Recognition of a HEAT-like repeat protein by a nanobody

The target, a PBS lyase HEAT-like repeat protein from Bacillales: MQLRRLAVVYLGDLRTPEAMELLYEVLRDASAAVRRTAGDTLSDIGDPAATGPMIAALSDSSKLVRWRAARFLYEVGTDDALEALRAAVDDPEFEVGLQARMAVERIESGEQAAGTVWQQMAGRERGGNK

The starting binder, a 126-residue nanobody: QVQLQESGGGLVQAGGSLRLSCAASERISRFKMMGWFRQGPGKEREFAAAIRKVRGITYYADSVKGRFTISRDNDKNTVYLQMNSLKPDDTAVYYCAAEKLVYNDDELTDEPVFYWGQGTQVTVSS

Predicted starting complex, target first:
Amino acid sequence: MQLRRLAVVYLGDLRTPEAMELLYEVLRDASAAVRRTAGDTLSDIGDPAATGPMIAALSDSSKLVRWRAARFLYEVGTDDALEALRAAVDDPEFEVGLQARMAVERIESGEQAAGTVWQQMAGRERGGNK
Amino acid sequence: QVQLQESGGGLVQAGGSLRLSCAASERISRFKMMGWFRQGPGKEREFAAAIRKVRGITYYADSVKGRFTISRDNDKNTVYLQMNSLKPDDTAVYYCAAEKLVYNDDELTDEPVFYWGQGTQVTVSS
Repeated sequence: MQLRRLAVVYLGDLRTPEAMELLYEVLRDASAAVRRTAGDTLSDIGDPAATGPMIAALSDSSKLVRWRAARFLYEVGTDDALEALRAAVDDPEFEVGLQARMAVERIESGEQAAGTVWQQMAGRERGGNK
Repeated sequence: QVQLQESGGGLVQAGGSLRLSCAASERISRFKMMGWFRQGPGKEREFAAAIRKVRGITYYADSVKGRFTISRDNDKNTVYLQMNSLKPDDTAVYYCAAEKLVYNDDELTDEPVFYWGQGTQVTVSS
């Protein structure tokens, strides 16, 4: 299990077409820990080509995997994810439903909200040089 | 350990141009956002510009919109701030900043981590 999770991280560093195809297959690994590592790796990469596999991951048996799918689609998703995300708003796990709702709202609003946090950081010292 | 290094600052006359560079110690494609803040004499640090990883969407403070352009080069691992039509009020230390998400393995949360460069001085003389 831990070796497969390390291999997933390594595949994310490679990012070759072959590595990406393996990452998509790993989203169906028997271990939820391996599947959520694949989800984190795909979010780190941020390639929209993973949209289909991550839409499928919204139905994963693990809430941790479902949450990561919604998080990916929050960052990367477009209109083609909306139907699946709207269904995920009703997820029995509150945090998964919340993440899915945030993703729907971001896709519908057209991306302008993403910069607001950075624009508001100026009055606060966070990870700063002092 | 992520390190950000600014360069390209200096002294320039009003109306002039400068291009700042921020080189990162790891792939910039791993950062959710990168950008620039600035701190003028006696002022608080303020947002100037940012570029998002996803789709390269850019954001600007109103005070620099139309004069500054942020861009990135993933191959050179560098983010740039092209500053045109500089004014004395643009005089500041310019800090590169980057936001990365650290993924919590067993939780339904992420941890944002912000990295800051050391700053590069830009001085615009009248």

The site was largely helical. The binder's CDR1 met target Asp13, Asp44 and Glu75, while CDR2 lay along target Glu75, Val76 and Glu111. CDR3 reached across target Trp67 and a basic patch formed by Arg36, Arg68 and Arg71. Framework and loop residues together surrounded target Trp118. Both chains are numbered sequentially, with no antibody numbering scheme. All structures and effects on binding were computed, and none was tested by experiment.

1. The binder was changed by G56D/N104D/E111K. The predicted outcome for binding was a decline. In CDR3, the backbone of Asn104 had hydrogen-bonded to target Arg68, whereas binder Gly56 and Glu111 had made no lasting contact. The variant could not be placed reliably on the target, so the cost could not be traced to any one charge change.

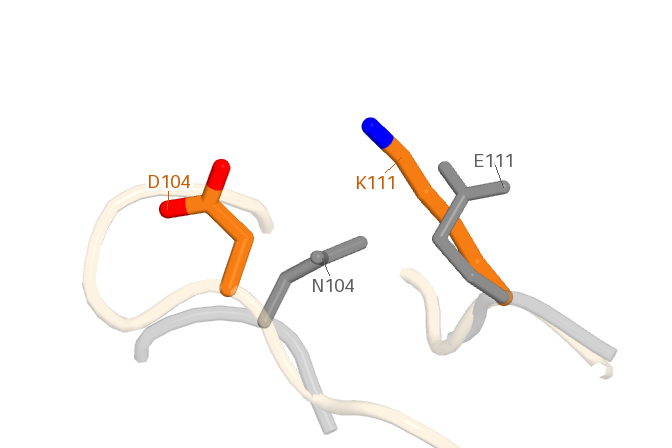
N104D and E111K, with no target residue near enough to draw; close-ups show old side chains in gray, new ones in orange and target residues in blue. In every panel, a dashed line is a polar contact in that particular model; the text counts only contacts that most of the models share.

2. The complex with the binder bearing R52W/N104D was predicted to be far looser than with the best design so far, still the starting one. Arg52 in CDR2 had formed salt bridges with target Glu75 and Glu111 and a hydrogen bond to the Glu75 backbone. Tryptophan cannot supply that charge, a plausible cause, but no dependable model emerged and N104D may have contributed.

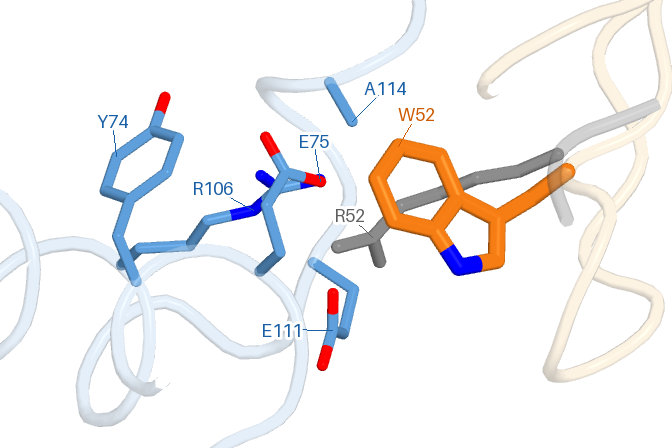
R52W, laid onto the earlier design's pose, with target Tyr74, Glu75, Arg106, Glu111 and Ala114.

3. Expected effect on affinity, M33F/A97Y/D110G: strongly detrimental. Binder Met33 and Ala97 had both rested against target Trp118, and Asp110 had lain on target Trp67 while pairing with Arg71. The variant's position was uncertain. Two added aromatic rings may have crowded Trp118, although the glycine also removed a side chain and could have loosened CDR3.

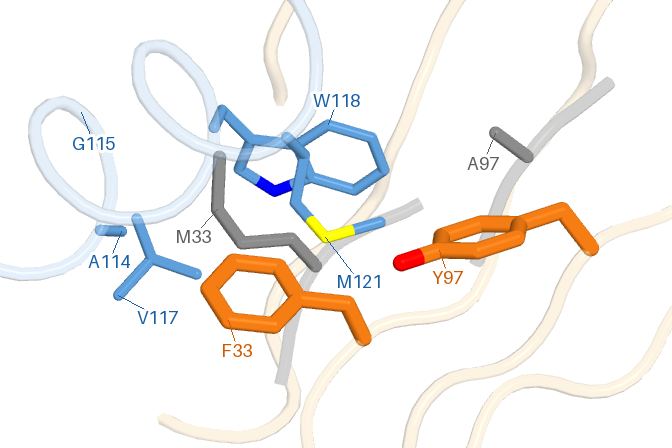
M33F and A97Y with target Ala114, Gly115, Val117, Trp118 and Met121.

4. The edits E99T/F114W were made in CDR3. The predicted outcome was a large decline in binding. Glu99 had touched and hydrogen-bonded to target Trp118, and Phe114 had leaned on target Met121. No convincing arrangement of the chains was found. Threonine may have been too short to keep the bond, or tryptophan too large for the space.

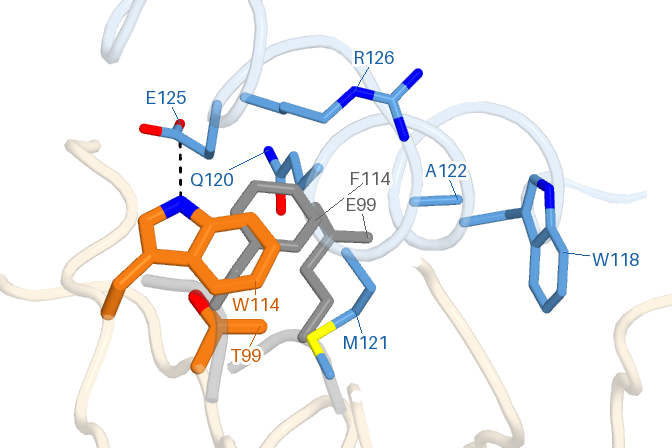
F114W and E99T with target Trp118, Gln120, Met121, Ala122, Glu125 and Arg126.

5. With I57T, the modeled complex was about as tight as with the best design so far, and the edit was not kept. Both isoleucine and threonine at this CDR2 position lay against target Glu111. The new hydroxyl formed no hydrogen bond there, so one branched side chain simply stood in for another.

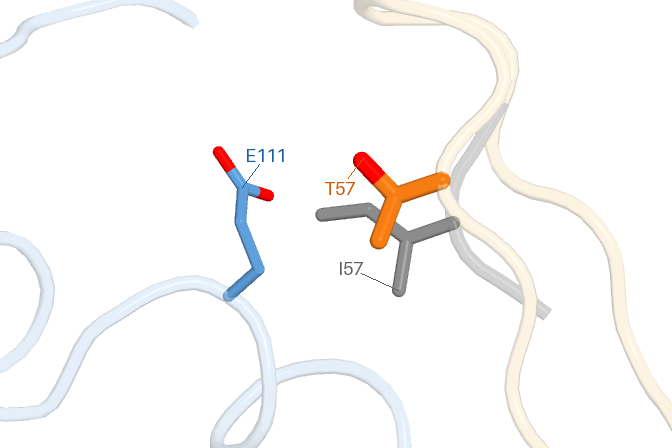
I57T beside target Glu111.

6. Expected effect on affinity, P112S: beneficial. This became the best design so far. Neither proline nor serine at this CDR3 position held a contact with the target. Elsewhere, binder Tyr103 gained contact with target Ser43, and binder Lys32 came near the like-charged target Arg71. Removing the proline may have let the loop settle differently, but the contacts offered no clear explanation.

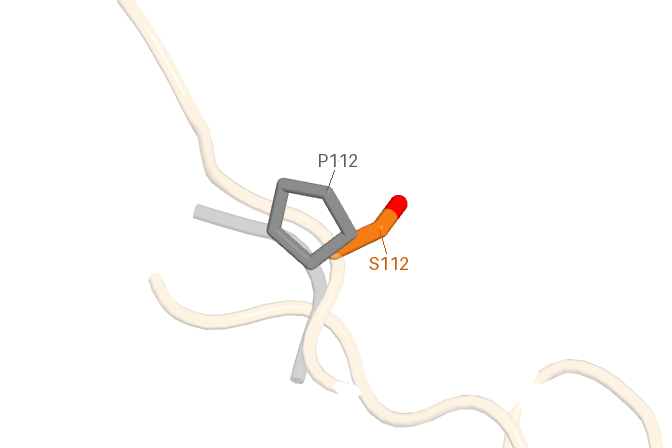
P112S, with no target residue near enough to draw.

7. I57T was made again, now in the binder carrying Ser112. The predicted outcome for binding was an improvement, and the edit was carried forward. Where isoleucine had only touched target Glu111, threonine now hydrogen-bonded to it, and binder Arg52 gained contact with target Ala114. Comparison with design 5 suggested that the hydroxyl helped only when positioned to bond with the glutamate.

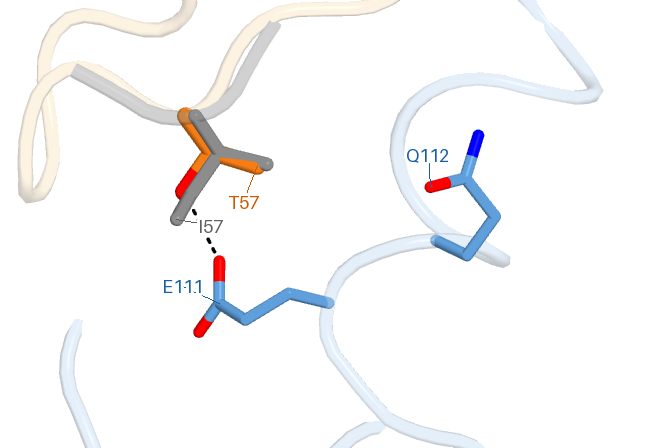
I57T with target Glu111 and Gln112.

8. The complex bearing Y59A/D105Q was predicted to be much looser than with the best design so far. Tyr59 in CDR2 had covered target Gln112, Ala114 and Gly115 and bonded to the backbone of target Glu111. Asp105 in CDR3 had formed salt bridges with target Arg5 and Arg36. The variant had no trustworthy placement, and losing either the ring or the charge could have been responsible.

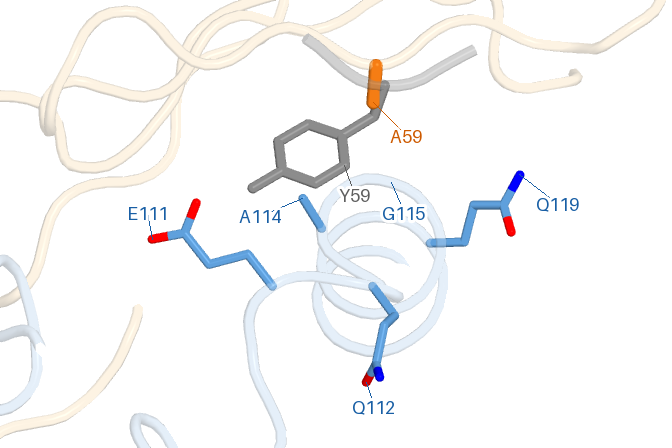
Y59A with target Glu111, Gln112, Ala114, Gly115 and Gln119.

9. Expected effect on affinity, E107I: detrimental. Glu107 in CDR3 had only grazed target Leu64 and Arg68, and isoleucine was similarly remote from Trp67 and Arg68. Binder Tyr103 gained contacts with target Asp44, while binder Asp105 came close to target Asp40. That meeting of like charges may have cost something, but the local contacts explained little.

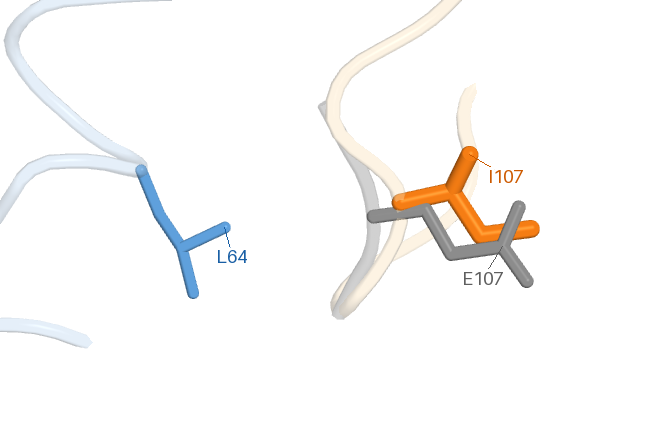
E107I near target Leu64.

10. CDR3 was changed by E107P/D110A. The predicted outcome was an improvement in binding, and both edits were kept. Pro107 merely brushed target Glu95. Ala110 still lay against target Trp67 and Arg71, without the former salt bridge. Binder Asp105 exchanged target Arg5 for Arg68 as a partner and gained contact with Leu64, while binder Tyr103 and Asn104 lost contacts with target Asp40 and Arg68, respectively. The loop had apparently reseated, perhaps stiffened by proline, though neither edit was tested alone.

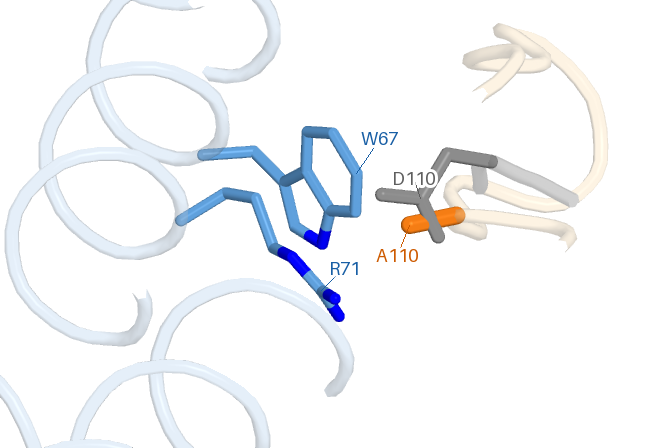
D110A with target Trp67 and Arg71.

11. With T57K, the complex was predicted to be far looser than with the best design so far. Threonine had touched and hydrogen-bonded to target Glu111, but lysine hardly engaged it despite their opposite charges. Binder Arg55 also lost its salt bridge to that glutamate, and contact with target Ala114 passed from binder Arg52 to Met33 and Tyr59. Another long cation beside two arginines probably disturbed an already well-paired cluster.

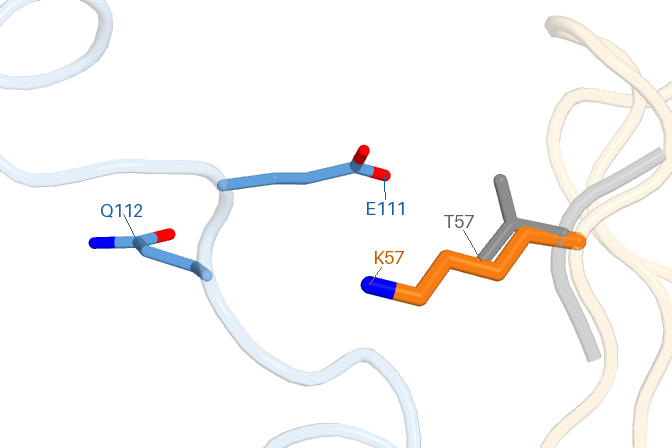
T57K with target Glu111 and Gln112.

12. Expected effect on affinity, S29D/G56D/Y59F: beneficial. All three edits were carried forward. In CDR1, a hydrogen bond from Ser29 to target Arg15 became a salt bridge from aspartate, a useful counter-charge where binder Arg27 and Arg30 also lay close. Phe59 gave up tyrosine's bond to the target Glu111 backbone but covered Gln112, Gly115 and additionally Ala114. Asp56 made no stable contact, and binder Lys53 lost a bond to the target Ser43 backbone. The new ion pair was a plausible source of the gain, but it was not isolated.

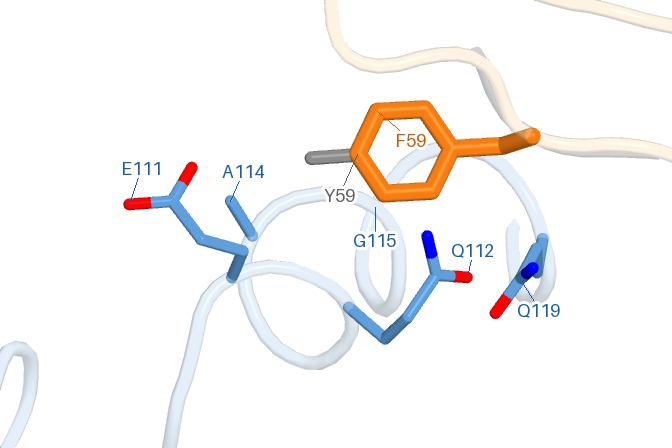
Y59F with target Glu111, Gln112, Ala114, Gly115 and Gln119.

13. The edit R55H was made in CDR2. The predicted outcome for binding was a decline. Arginine had linked the backbone of target Val76 with the carboxylate of target Glu111. Histidine touched and hydrogen-bonded to Glu111 but kept neither the salt bridge nor the backbone bond. Arginine's reach and charge seemed to outweigh its proximity to target Arg106.

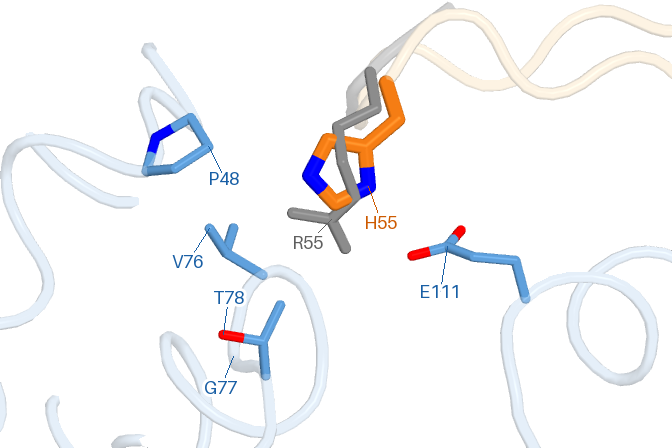
R55H with target Pro48, Val76, Gly77, Thr78 and Glu111.

14. The complex bearing D29S/A50P/R55S was predicted to be much looser than with the best design so far, and its geometry was unresolved. The edits removed the charges that had paired with target Arg15 and Glu111. They also put proline where binder Ala50 had touched target Trp118, possibly distorting the strand at the base of CDR2. Each was a credible cause.

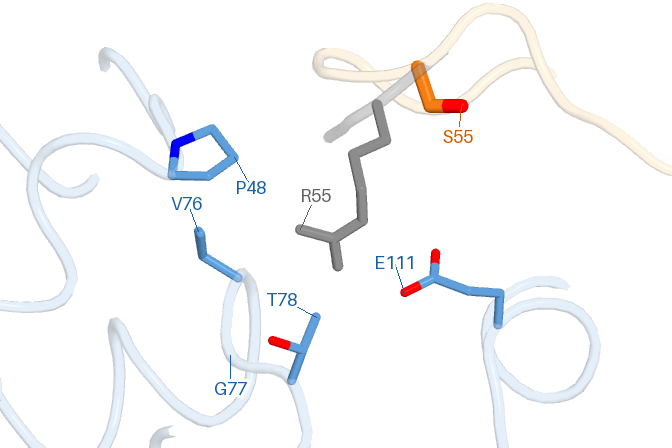
R55S, laid onto the earlier design's pose, with target Pro48, Val76, Gly77, Thr78 and Glu111.

15. Expected effect on affinity, D29Y/D105F: detrimental. Tyr29 spread over target Asp13, Arg15, Asp44 and Ile45 and hydrogen-bonded to Asp13, but the salt bridge to Arg15 was gone. Phe105 lay against target Arg36, whereas aspartate had paired with Arg36 and Arg68 and touched Leu64. Binder Tyr103 traded target Ser43 for Arg68. Aromatic surface apparently did not make up for the lost ion pairs, though the two edits could not be separated.

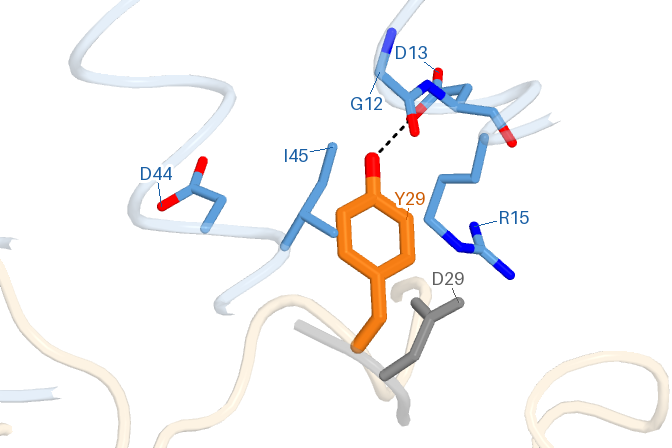
D29Y with target Gly12, Asp13, Arg15, Asp44 and Ile45.

16. CDR1 was changed by M33V. The predicted outcome for binding was a decline. Valine still touched target Trp118, and binder Phe37 gained contact with target Ala122, so no lost contact accounted for the result. Flexible, unbranched methionine may have fitted the indole ring more closely than valine could.

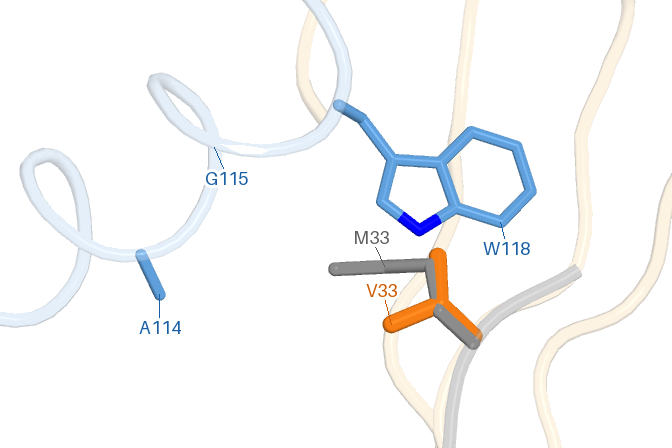
M33V with target Ala114, Gly115 and Trp118.

17. With R55I/L108I, the modeled complex was far looser than with the best design so far. Ile55 made only glancing contact with target Pro48, losing arginine's bonds to Val76 and Glu111. Binder Arg52 and Val54 also lost contact with target Ala114 and Val76, respectively. In CDR3, Ile108 kept leucine's contacts with target Leu64, Trp67 and Glu95 and added Lys63, but lost a backbone hydrogen bond to Glu95. Design 13 made the loss of Arg55 a likely contributor, without clearing L108I.

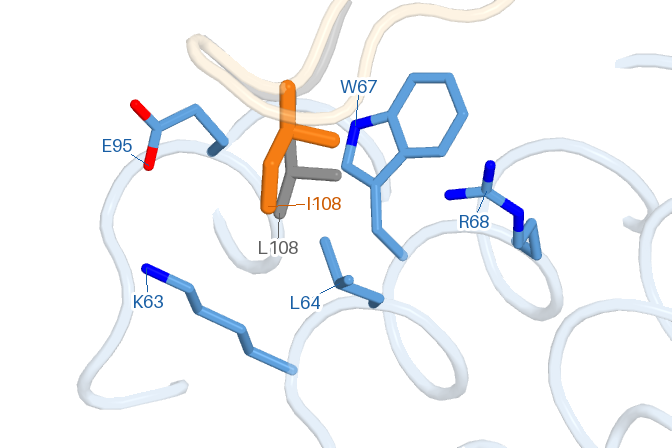
L108I with target Lys63, Leu64, Trp67, Arg68 and Glu95.

The best design overall was design 12, which differed from the start by S29D/G56D/I57T/Y59F/E107P/D110A/P112S. Its interface was modeled with confidence, and it was predicted to bind far better than the starting nanobody.

Its sequence: QVQLQESGGGLVQAGGSLRLSCAASERIDRFKMMGWFRQGPGKEREFAAAIRKVRDTTFYADSVKGRFTISRDNDKNTVYLQMNSLKPDDTAVYYCAAEKLVYNDDPLTAESVFYWGQGTQVTVSS

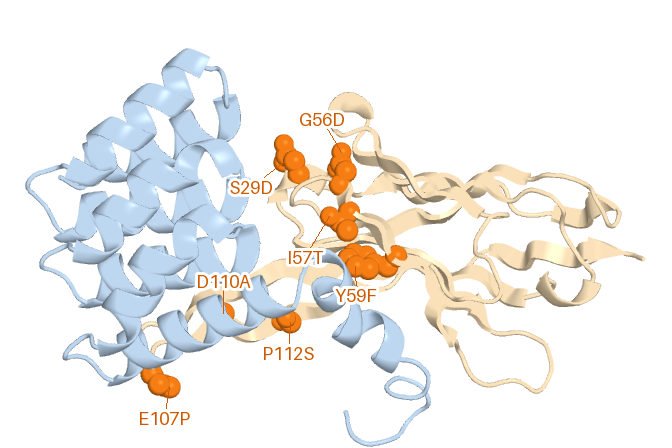
The whole final complex, with the target in pale blue, the binder in pale orange and side chains that differ from the start as orange spheres.

The predictions favored a binder that matched the target's charges locally. Target Glu111 was best served by binder Arg52 and Arg55 together with a short hydroxyl side chain at position 57. Histidine at 55 and lysine at 57 were each unfavorable on their own. Binder Arg30 and Lys32 paired with the target's other acidic residues. On the evidence of combined edits, aspartate was preferred at binder position 29, facing target Arg15, and at 105, facing Arg36 and Arg68.

Around target Trp118 and Met121, the predictions favored the original fit of binder Met33, Phe37, Phe47, Ala50, Ala97, Glu99 and Phe114. Every design that altered this pocket fared worse, whether with larger or smaller side chains. Position 59 appeared to need an aromatic ring over target Gln112 to Gly115, but no hydroxyl. In CDR3, Tyr103 and Leu108 lay against target Trp67, supported by the pairing of Pro107 with Ala110 and by serine in place of proline at 112. The changes to avoid were those that disturbed the Trp118 pocket, removed the CDR2 arginines or traded the aspartates at 29 and 105 for neutral side chains.